Side-chain edits at a nanobody interface with a DUF1016 family protein

The surface that the nanobody covers is mostly helical, with some adjoining loop, and mixes nonpolar, aromatic and charged side chains. It belongs to a DUF1016 family protein from Eubacteriales, and the sequence used may be a single domain. All structures and changes in binding described here are computed by a model, and none is measured.

Target sequence: MNDAIISLNWGIGKRLSVELTGNNKPEYGKKVVAEVSKRLEQEYGSGFDKTSISRMIKFYQEFPDFEKVATLSQQLTWSHFVEILPIQDELKRDFYAAMCMQENWSVRTLRERKKSMLYERTAISKKPEERKEE

Starting nanobody (VHH): EVQLQESGGGLVQAGGSLRLSCAASGSISRAFAMGWYRQAPGKQREVVAVIYLDDDADYVDSVKGRFTISRDNAKNTVYLQMNSLKPEDTAVYYCNVIFPSSRNRIEWGKGTLVTVSS

A model of the two together, with the target as the first chain:
């Protein structure tokens, strides 16, 4: 279920991103997003508000490789991406996506680790091992 | 609500071809997207191919150039043409359709087994 929703949102974002950013200035993108959102909501119902449309565009722009999205969608939900997409630094974004995959984090755990600045603390925290622990 | 039934799976030797069909019990002309997914034993389900409302399609790299997704709205059917099959393509293949409804947006088929022998 989540894998199909993620693929859909990516595909919508791809189409809108290509249409919006091909020849046009960024300031016109907000007006087009609002118009597309209004048309889609009128024709298809809820799930296409301006925030959702903007996220789909950003999703494609931050994750343009369908193969990477296909891999992540095996484990991550759309809600995980909603938490990851605002992260502007690519290395930090990749760190949290990787941790979610490796550690099977819930969205709540992801939020908590982001708030505690885990990425930044990982670079700072170094301790020598005093004895073996198993 | 729309029900989906896959067919066309079976046993085939490596290098062979199969065509999967996904027949819908109702209209698919308004679907946002339709797709084929596969699940090999012990693995997570993965997307194989997705076709969108404008008939553009996306494929995972492992099947590009070998598989083609298509649809026939008049027959309410989605297809997956699979050529140059490899043993790693062995899986249960599921189709889906995604409608713009706010409830039950995704309908899934029951799956069809494809086995590719070396």
């Amino acid at each position: 279920m989540n894998d199909a929703i993620i693929s859909l949102n990516w595909g919508i974002g791809k189409r809108l991103s290509v249409e919006l950013t091909g020849n046009n200035k960024p300031e016109y993108g907000k007006k087009v997003v609002a118009e597309v959102s209004k048309r889609l909501e009128q024709e298809y119902g809820s799930g296409f508000d301006k925030t959702s449309i903007s996220r789909m565009i950003k999703f494609y722009q931050e994750f343009p490789d369908f193969e990477k999205v296909a891999t992540l969608s095996q484990q991550l939900t759309w809600s995980h991406f909603v938490e990851i997409l605002p992260i502007q630094d690519e290395l930090k974004r990749d760190f949290y996506a990787a941790m979610c995959m490796q550690e099977n984090w819930s969205v709540r755990t992801l939020r908590e680790r982001k708030k505690s600045m885990l990425y930044e603390r990982t670079a700072i925290s170094k301790k020598p091992e005093e004895r073996k622990e198993e | 609500e729309v029900q989906l039934q896959e067919s066309g799976g079976g046993l085939v030797q490596a290098g062979g071809s199969l065509r999967l069909s996904c027949a819908a019990s109702g209209s698919i002309s308004r679907a946002f997207a339709m797709g084929w997914y596969r699940q090999a034993p012990g693995k997570q389900r993965e997307v194989v191919a997705v076709i969108y409302l404008d008939d553009d399609a996306d494929y995972v790299d492992s099947v590009k150039g070998r598989f083609t997704i298509s649809r026939d709205n008049a027959k309410n059917t989605v297809y997956l043409q699979m050529n140059s099959l490899k043993p790693e393509d062995t899986a249960v293949y599921y189709c889906n359709v995604i409608f713009p409804s706010s409830r039950n947006r995704i309908e899934w088929g029951k799956g069809t087994l494809v086995t590719v022998s070396s």

Numbering is sequential along each chain and follows no antibody scheme. Edits are always to the binder, and each variant is compared with the template, the best design so far.

(1) Y52→K, in CDR2, is predicted to weaken binding. The tyrosine lies against target G11 and R15, whereas the lysine only grazes G11, and binder D56 loses its salt bridge to R15. In this setting, a flexible, positive side chain seems a poor replacement for the ring. The starting design remains the template.

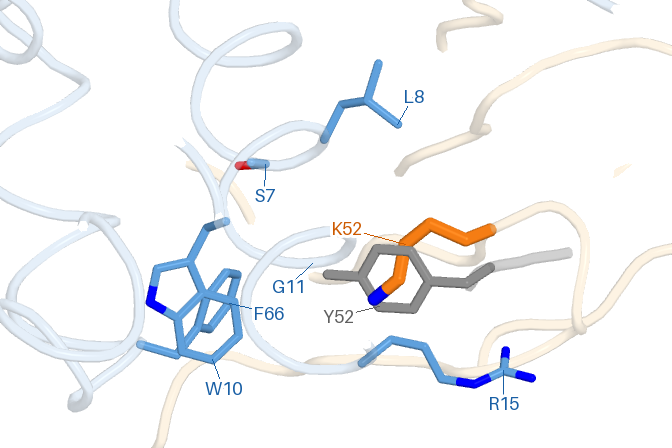
Y52→K near target G11 and R15, with the old side chain in gray, the new one in orange and target residues in blue. Each close-up shows one of several predicted models, with close polar atoms joined by dashes; only those that persist from model to model count as bonds in the text.

(2) Predicted affinity after N96→M, S102→G and R105→Y, all in CDR3, stands below that of the template. Methionine makes fuller contact with target A4 than asparagine does, position 102 still only brushes target S46, and neither residue at 105 has a steady partner. Framework Y37 even gains a hydrogen bond to target S7. The contacts do not explain the loss, and the edits are discarded.

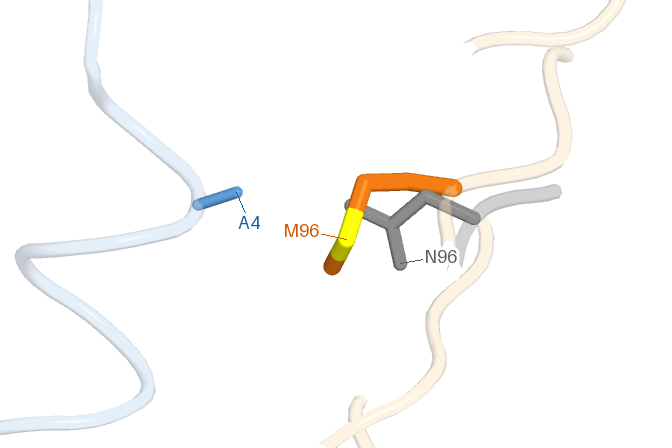
N96→M beside target A4.

(3) The expected effect of F32→Y in CDR1 together with Y52→K is that binding gets much weaker. In the template, F32 sits against target L8, Y44 and F48, and Y52 against G11 and R15. The variant cannot be placed reliably on the target, so its contacts are unknown. Disturbing both aromatic sites at once may leave too little to anchor it. The template is unchanged.

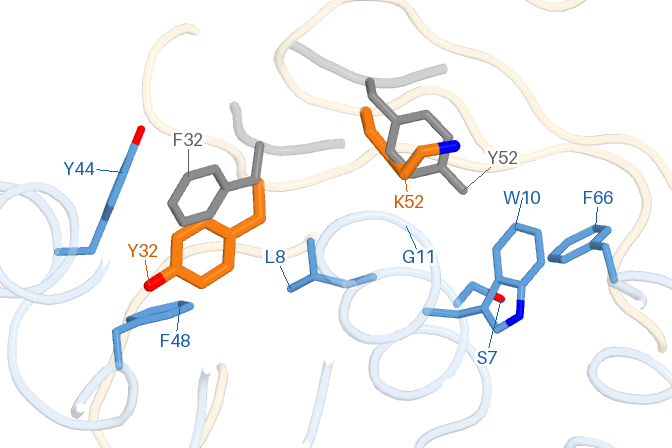
F32→Y and Y52→K with target L8, G11, Y44 and F48.

(4) Calculations indicate that F32→Y, A33→M and Y52→K together favor complex formation. The CDR1 alanine hardly reaches target L8, while methionine lies along both S7 and L8. Y32 retains only L8, and K52 meets G11 but sits near the like charge of target K14. Binder D56 switches its salt bridge from R15 to K14, and binder V50 and D58 gain packing against target F66 and K14, respectively. Only A33→M separates this variant from the previous one, so the methionine makes the difference in this background, probably by filling space that alanine leaves empty. This variant becomes the template.

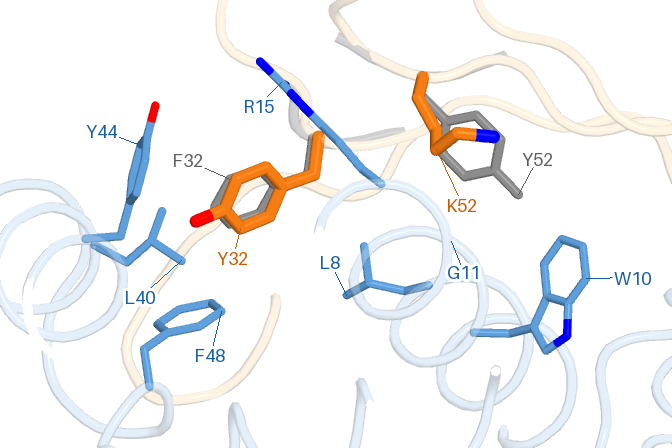
F32→Y and Y52→K with target L8, G11, R15, Y44 and F48.

(5) R30→A in CDR1 with D54→A in CDR2 registers in the model as a possible loss of affinity. R30 lightly touches target Y44 and D54 lightly touches target R15, and neither alanine keeps a steady contact. The salt bridge from binder D56 to target K14 also disappears. Removing an acid near these basic residues may be the cost, but the two edits cannot be separated. Neither is kept.

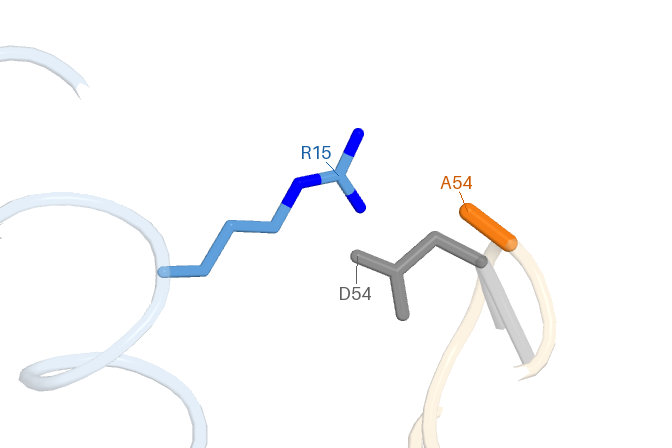
D54→A near target R15.

(6) Judged against the template, the variant with I98→V and P100→L in CDR3 has a firmer predicted hold on the target. Proline meets only target Y44, whereas leucine reaches L8, Y44 and F48, the hydrophobic patch that F32 originally covered. Binder S102 gains a backbone-to-backbone hydrogen bond with Y44. The shorter valine keeps L8 but gives up target A4, and binder I106 leaves target I5. Better burial of the patch is a plausible explanation, and both edits enter the template.

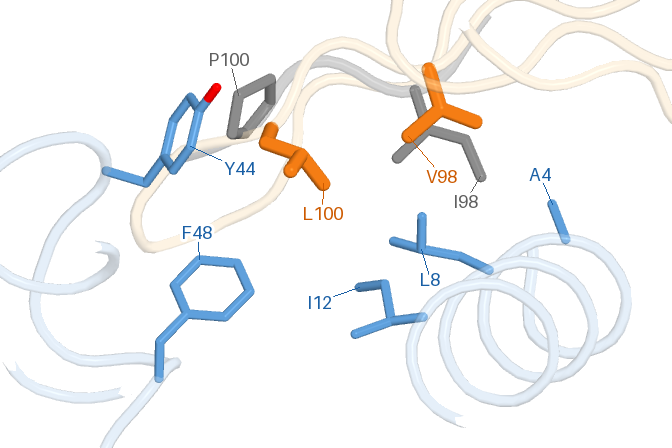
P100→L and I98→V with target A4, L8, Y44 and F48.

(7) D58→N, in CDR2, weakens binding in the model. Both side chains rest against target W10 and F66, but the salt bridge to target K14 becomes a hydrogen bond. Because the shape hardly changes, the loss probably reflects the missing negative charge. D58 stays.

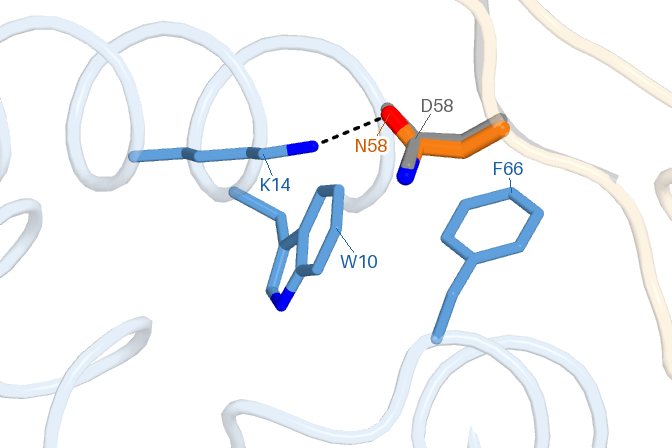
D58→N with target W10, K14 and F66.

(8) Computed affinity after M33→L, K52→L and D56→S stands about level with that of the template. L33 preserves the contacts with target S7 and L8, and L52 keeps G11 while removing the like charge near target K14. Serine at 56 gives up the salt bridge to K14, and binder D54 moves against target R15. Gains and losses may cancel, or each may be minor. The template is retained.

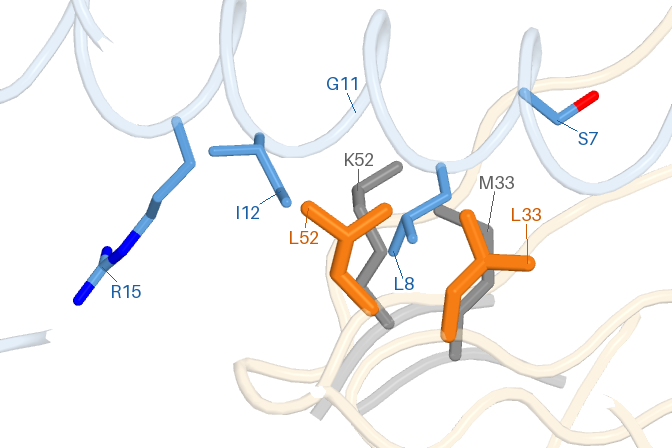
M33→L and K52→L with target S7, L8, G11 and R15.

(9) With Y32→F, M33→V and L100→P, binding is expected to get much weaker. F32 adds target L40 and Y44 to the tyrosine's contacts with L8 and I12, and binder R30 gains a salt bridge to target E43. However, the short valine loses target S7, proline keeps Y44 and F48 but loses L8, and framework W108 leaves target A4. Reduced bulk at 33 and 100 probably outweighs the gains, consistent with variants 4 and 6, though no edit is isolated here. All three are dropped.

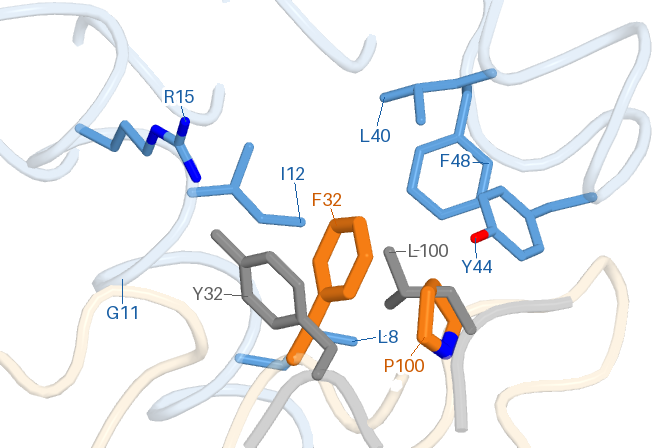
Y32→F and L100→P with target L8, I12, L40, Y44 and F48.

(10) The calculations indicate that D58→V strongly disfavors complex formation. The aspartate bridges to target K14 while lying against W10 and F66; with valine, the model finds no trustworthy arrangement of the complex. Valine offers neither the charge nor the hydrogen bond that asparagine preserves, which may be why nonpolar character is not enough beside these aromatic rings. The aspartate is kept.

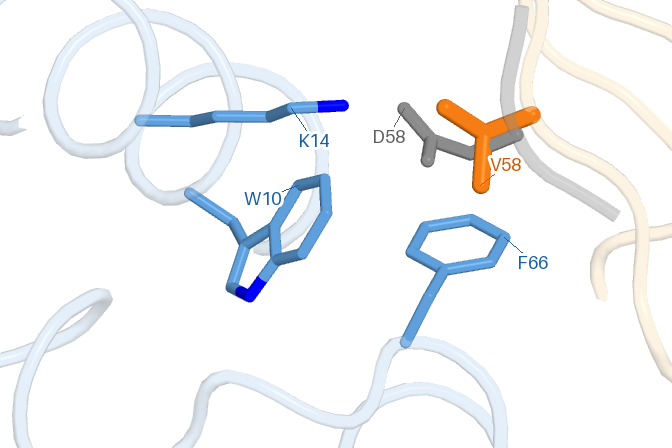
D58→V with target W10, K14 and F66.

(11) Y59→F, in CDR2, registers as probably neutral for predicted affinity. Either ring only skims target F66, so the hydroxyl appears to contribute little to the interface. The template keeps its tyrosine.

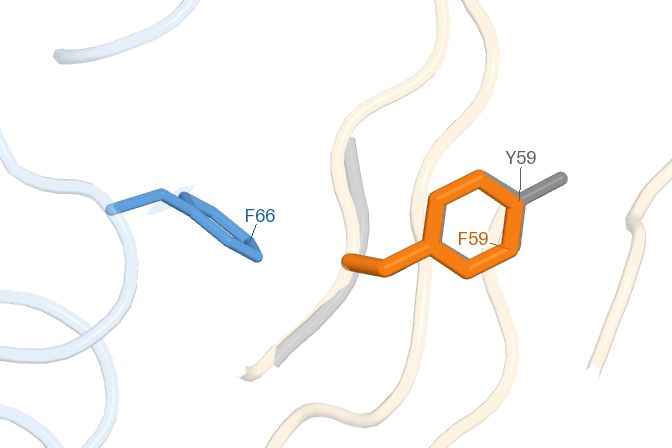
Y59→F near target F66.

(12) Against the template, the S102→G variant's modelled hold is neither firmer nor looser. The hydrogen bond to target Y44 joins the two backbones and survives removal of the side chain. This suggests that the loss in variant 2 comes from its other edits, although the background differs. S102 remains.

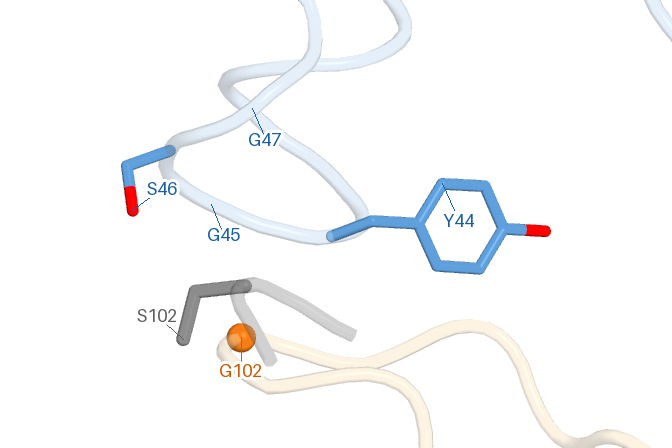
S102→G beside target Y44, G45, S46 and G47.

(13) L53→D, in CDR2, is predicted to improve binding. Leucine has no lasting contact with the target, while aspartate forms a salt bridge with R15. Binder Y32, K52 and D54 also close in on that arginine. The new acid seems to hold the positive side chain where its neighbors can pack around it. The edit joins the template.

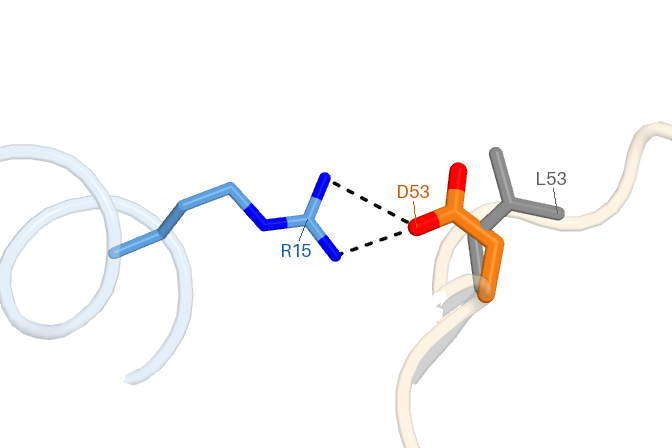
L53→D beside target R15.

(14) Expected affinity after V98→I stands about level with that of the template. Isoleucine keeps target L8 and recovers A4, to no evident benefit. Since this edit reverses half of variant 6, the gain there most likely belongs to P100→L. The valine stays.

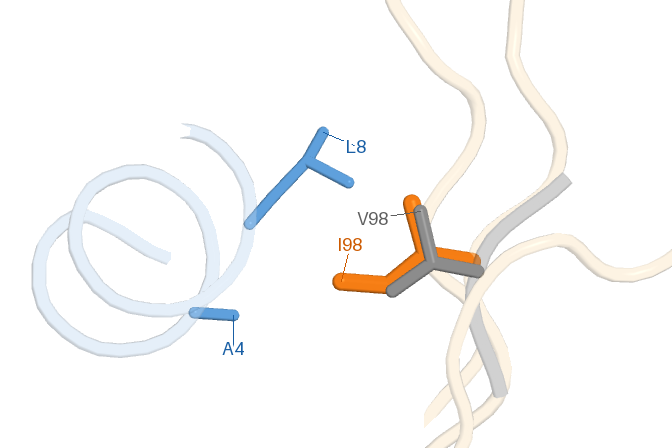
V98→I with target A4 and L8.

(15) The predicted effect of Y32→K is that binding gets weaker. Tyrosine lies against target L8, I12 and R15, whereas lysine keeps only L8 and brings a positive charge close to R15. Binder K52 loses its contact with R15, and binder N104 loses L8. Repulsion and the loss of the ring's broad surface probably both contribute. Y32 is retained.

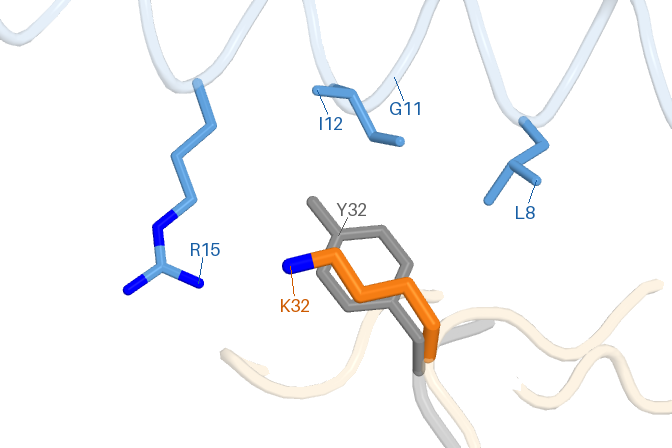
Y32→K with target L8, I12 and R15.

(16) By calculation, D56→P, N96→L and S102→T together strongly disfavor complex formation. In the template, D56 pairs with target K14, N96 just reaches target A4, and S102 bonds to the backbone of target Y44 and touches G45. The variant yields no dependable pose. Proline could distort CDR2, and a larger nonpolar residue at 96 also features in variant 2, but the cause is unresolved. These edits are set aside.

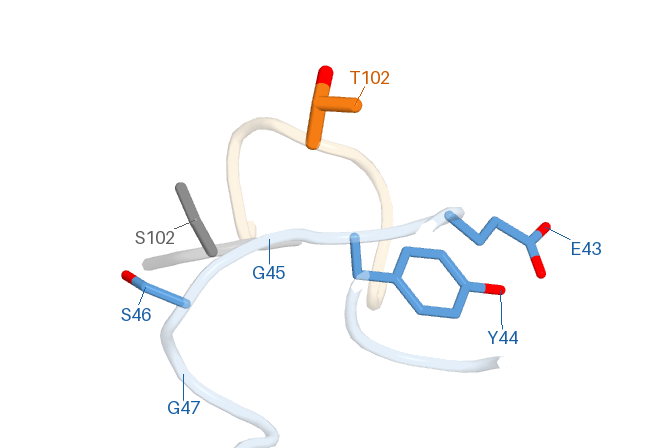
S102→T near target Y44 and G45, with the variant laid onto the earlier design's pose.

The best design overall is variant 13, which carries F32→Y, A33→M, Y52→K, L53→D, I98→V and P100→L. Its interface is modelled with confidence, and it is predicted to bind far better than the starting nanobody.

Final sequence: EVQLQESGGGLVQAGGSLRLSCAASGSISRAYMMGWYRQAPGKQREVVAVIKDDDDADYVDSVKGRFTISRDNAKNTVYLQMNSLKPEDTAVYYCNVVFLSSRNRIEWGKGTLVTVSS

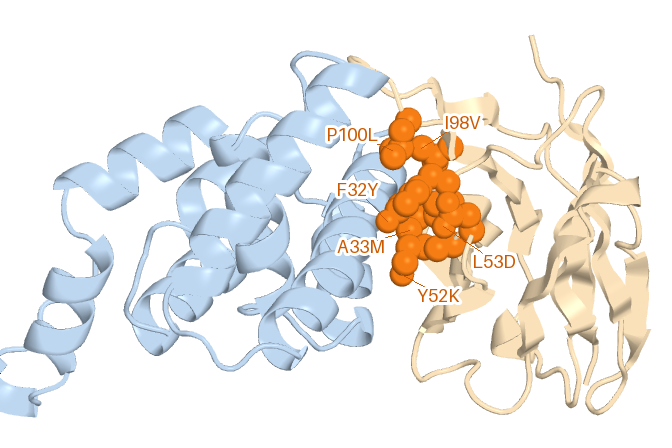
The whole final complex, with the target in pale blue, the binder in pale orange and side chains that differ from the start as orange spheres.

The predictions favor a binder that covers the hydrophobic surface around target L8 and supplies acids to target K14 and R15. For the first task, they favor an aromatic ring at binder position 32, methionine or perhaps leucine at 33, and leucine at 100, reaching target L8, Y44 and F48. Valine or isoleucine serves at 98, and serine or glycine at 102, where the hydrogen bond comes from the backbone. For the second, they favor aspartate at 53 against R15 and at 58 against K14, with D54 and D56 in apparent supporting roles. Binder residues Y37, R45, V47, V60 and W108 add framework contacts around target D3, A4 and F66, but their importance is untested.

The predictions argue against removing the charge at 58, placing lysine at 32, or introducing lysine at 52 without the larger residue at 33. With less certainty, because the edits come in groups, they also disfavor short side chains at 33, proline at 56 or 100, and bulky nonpolar residues at 96.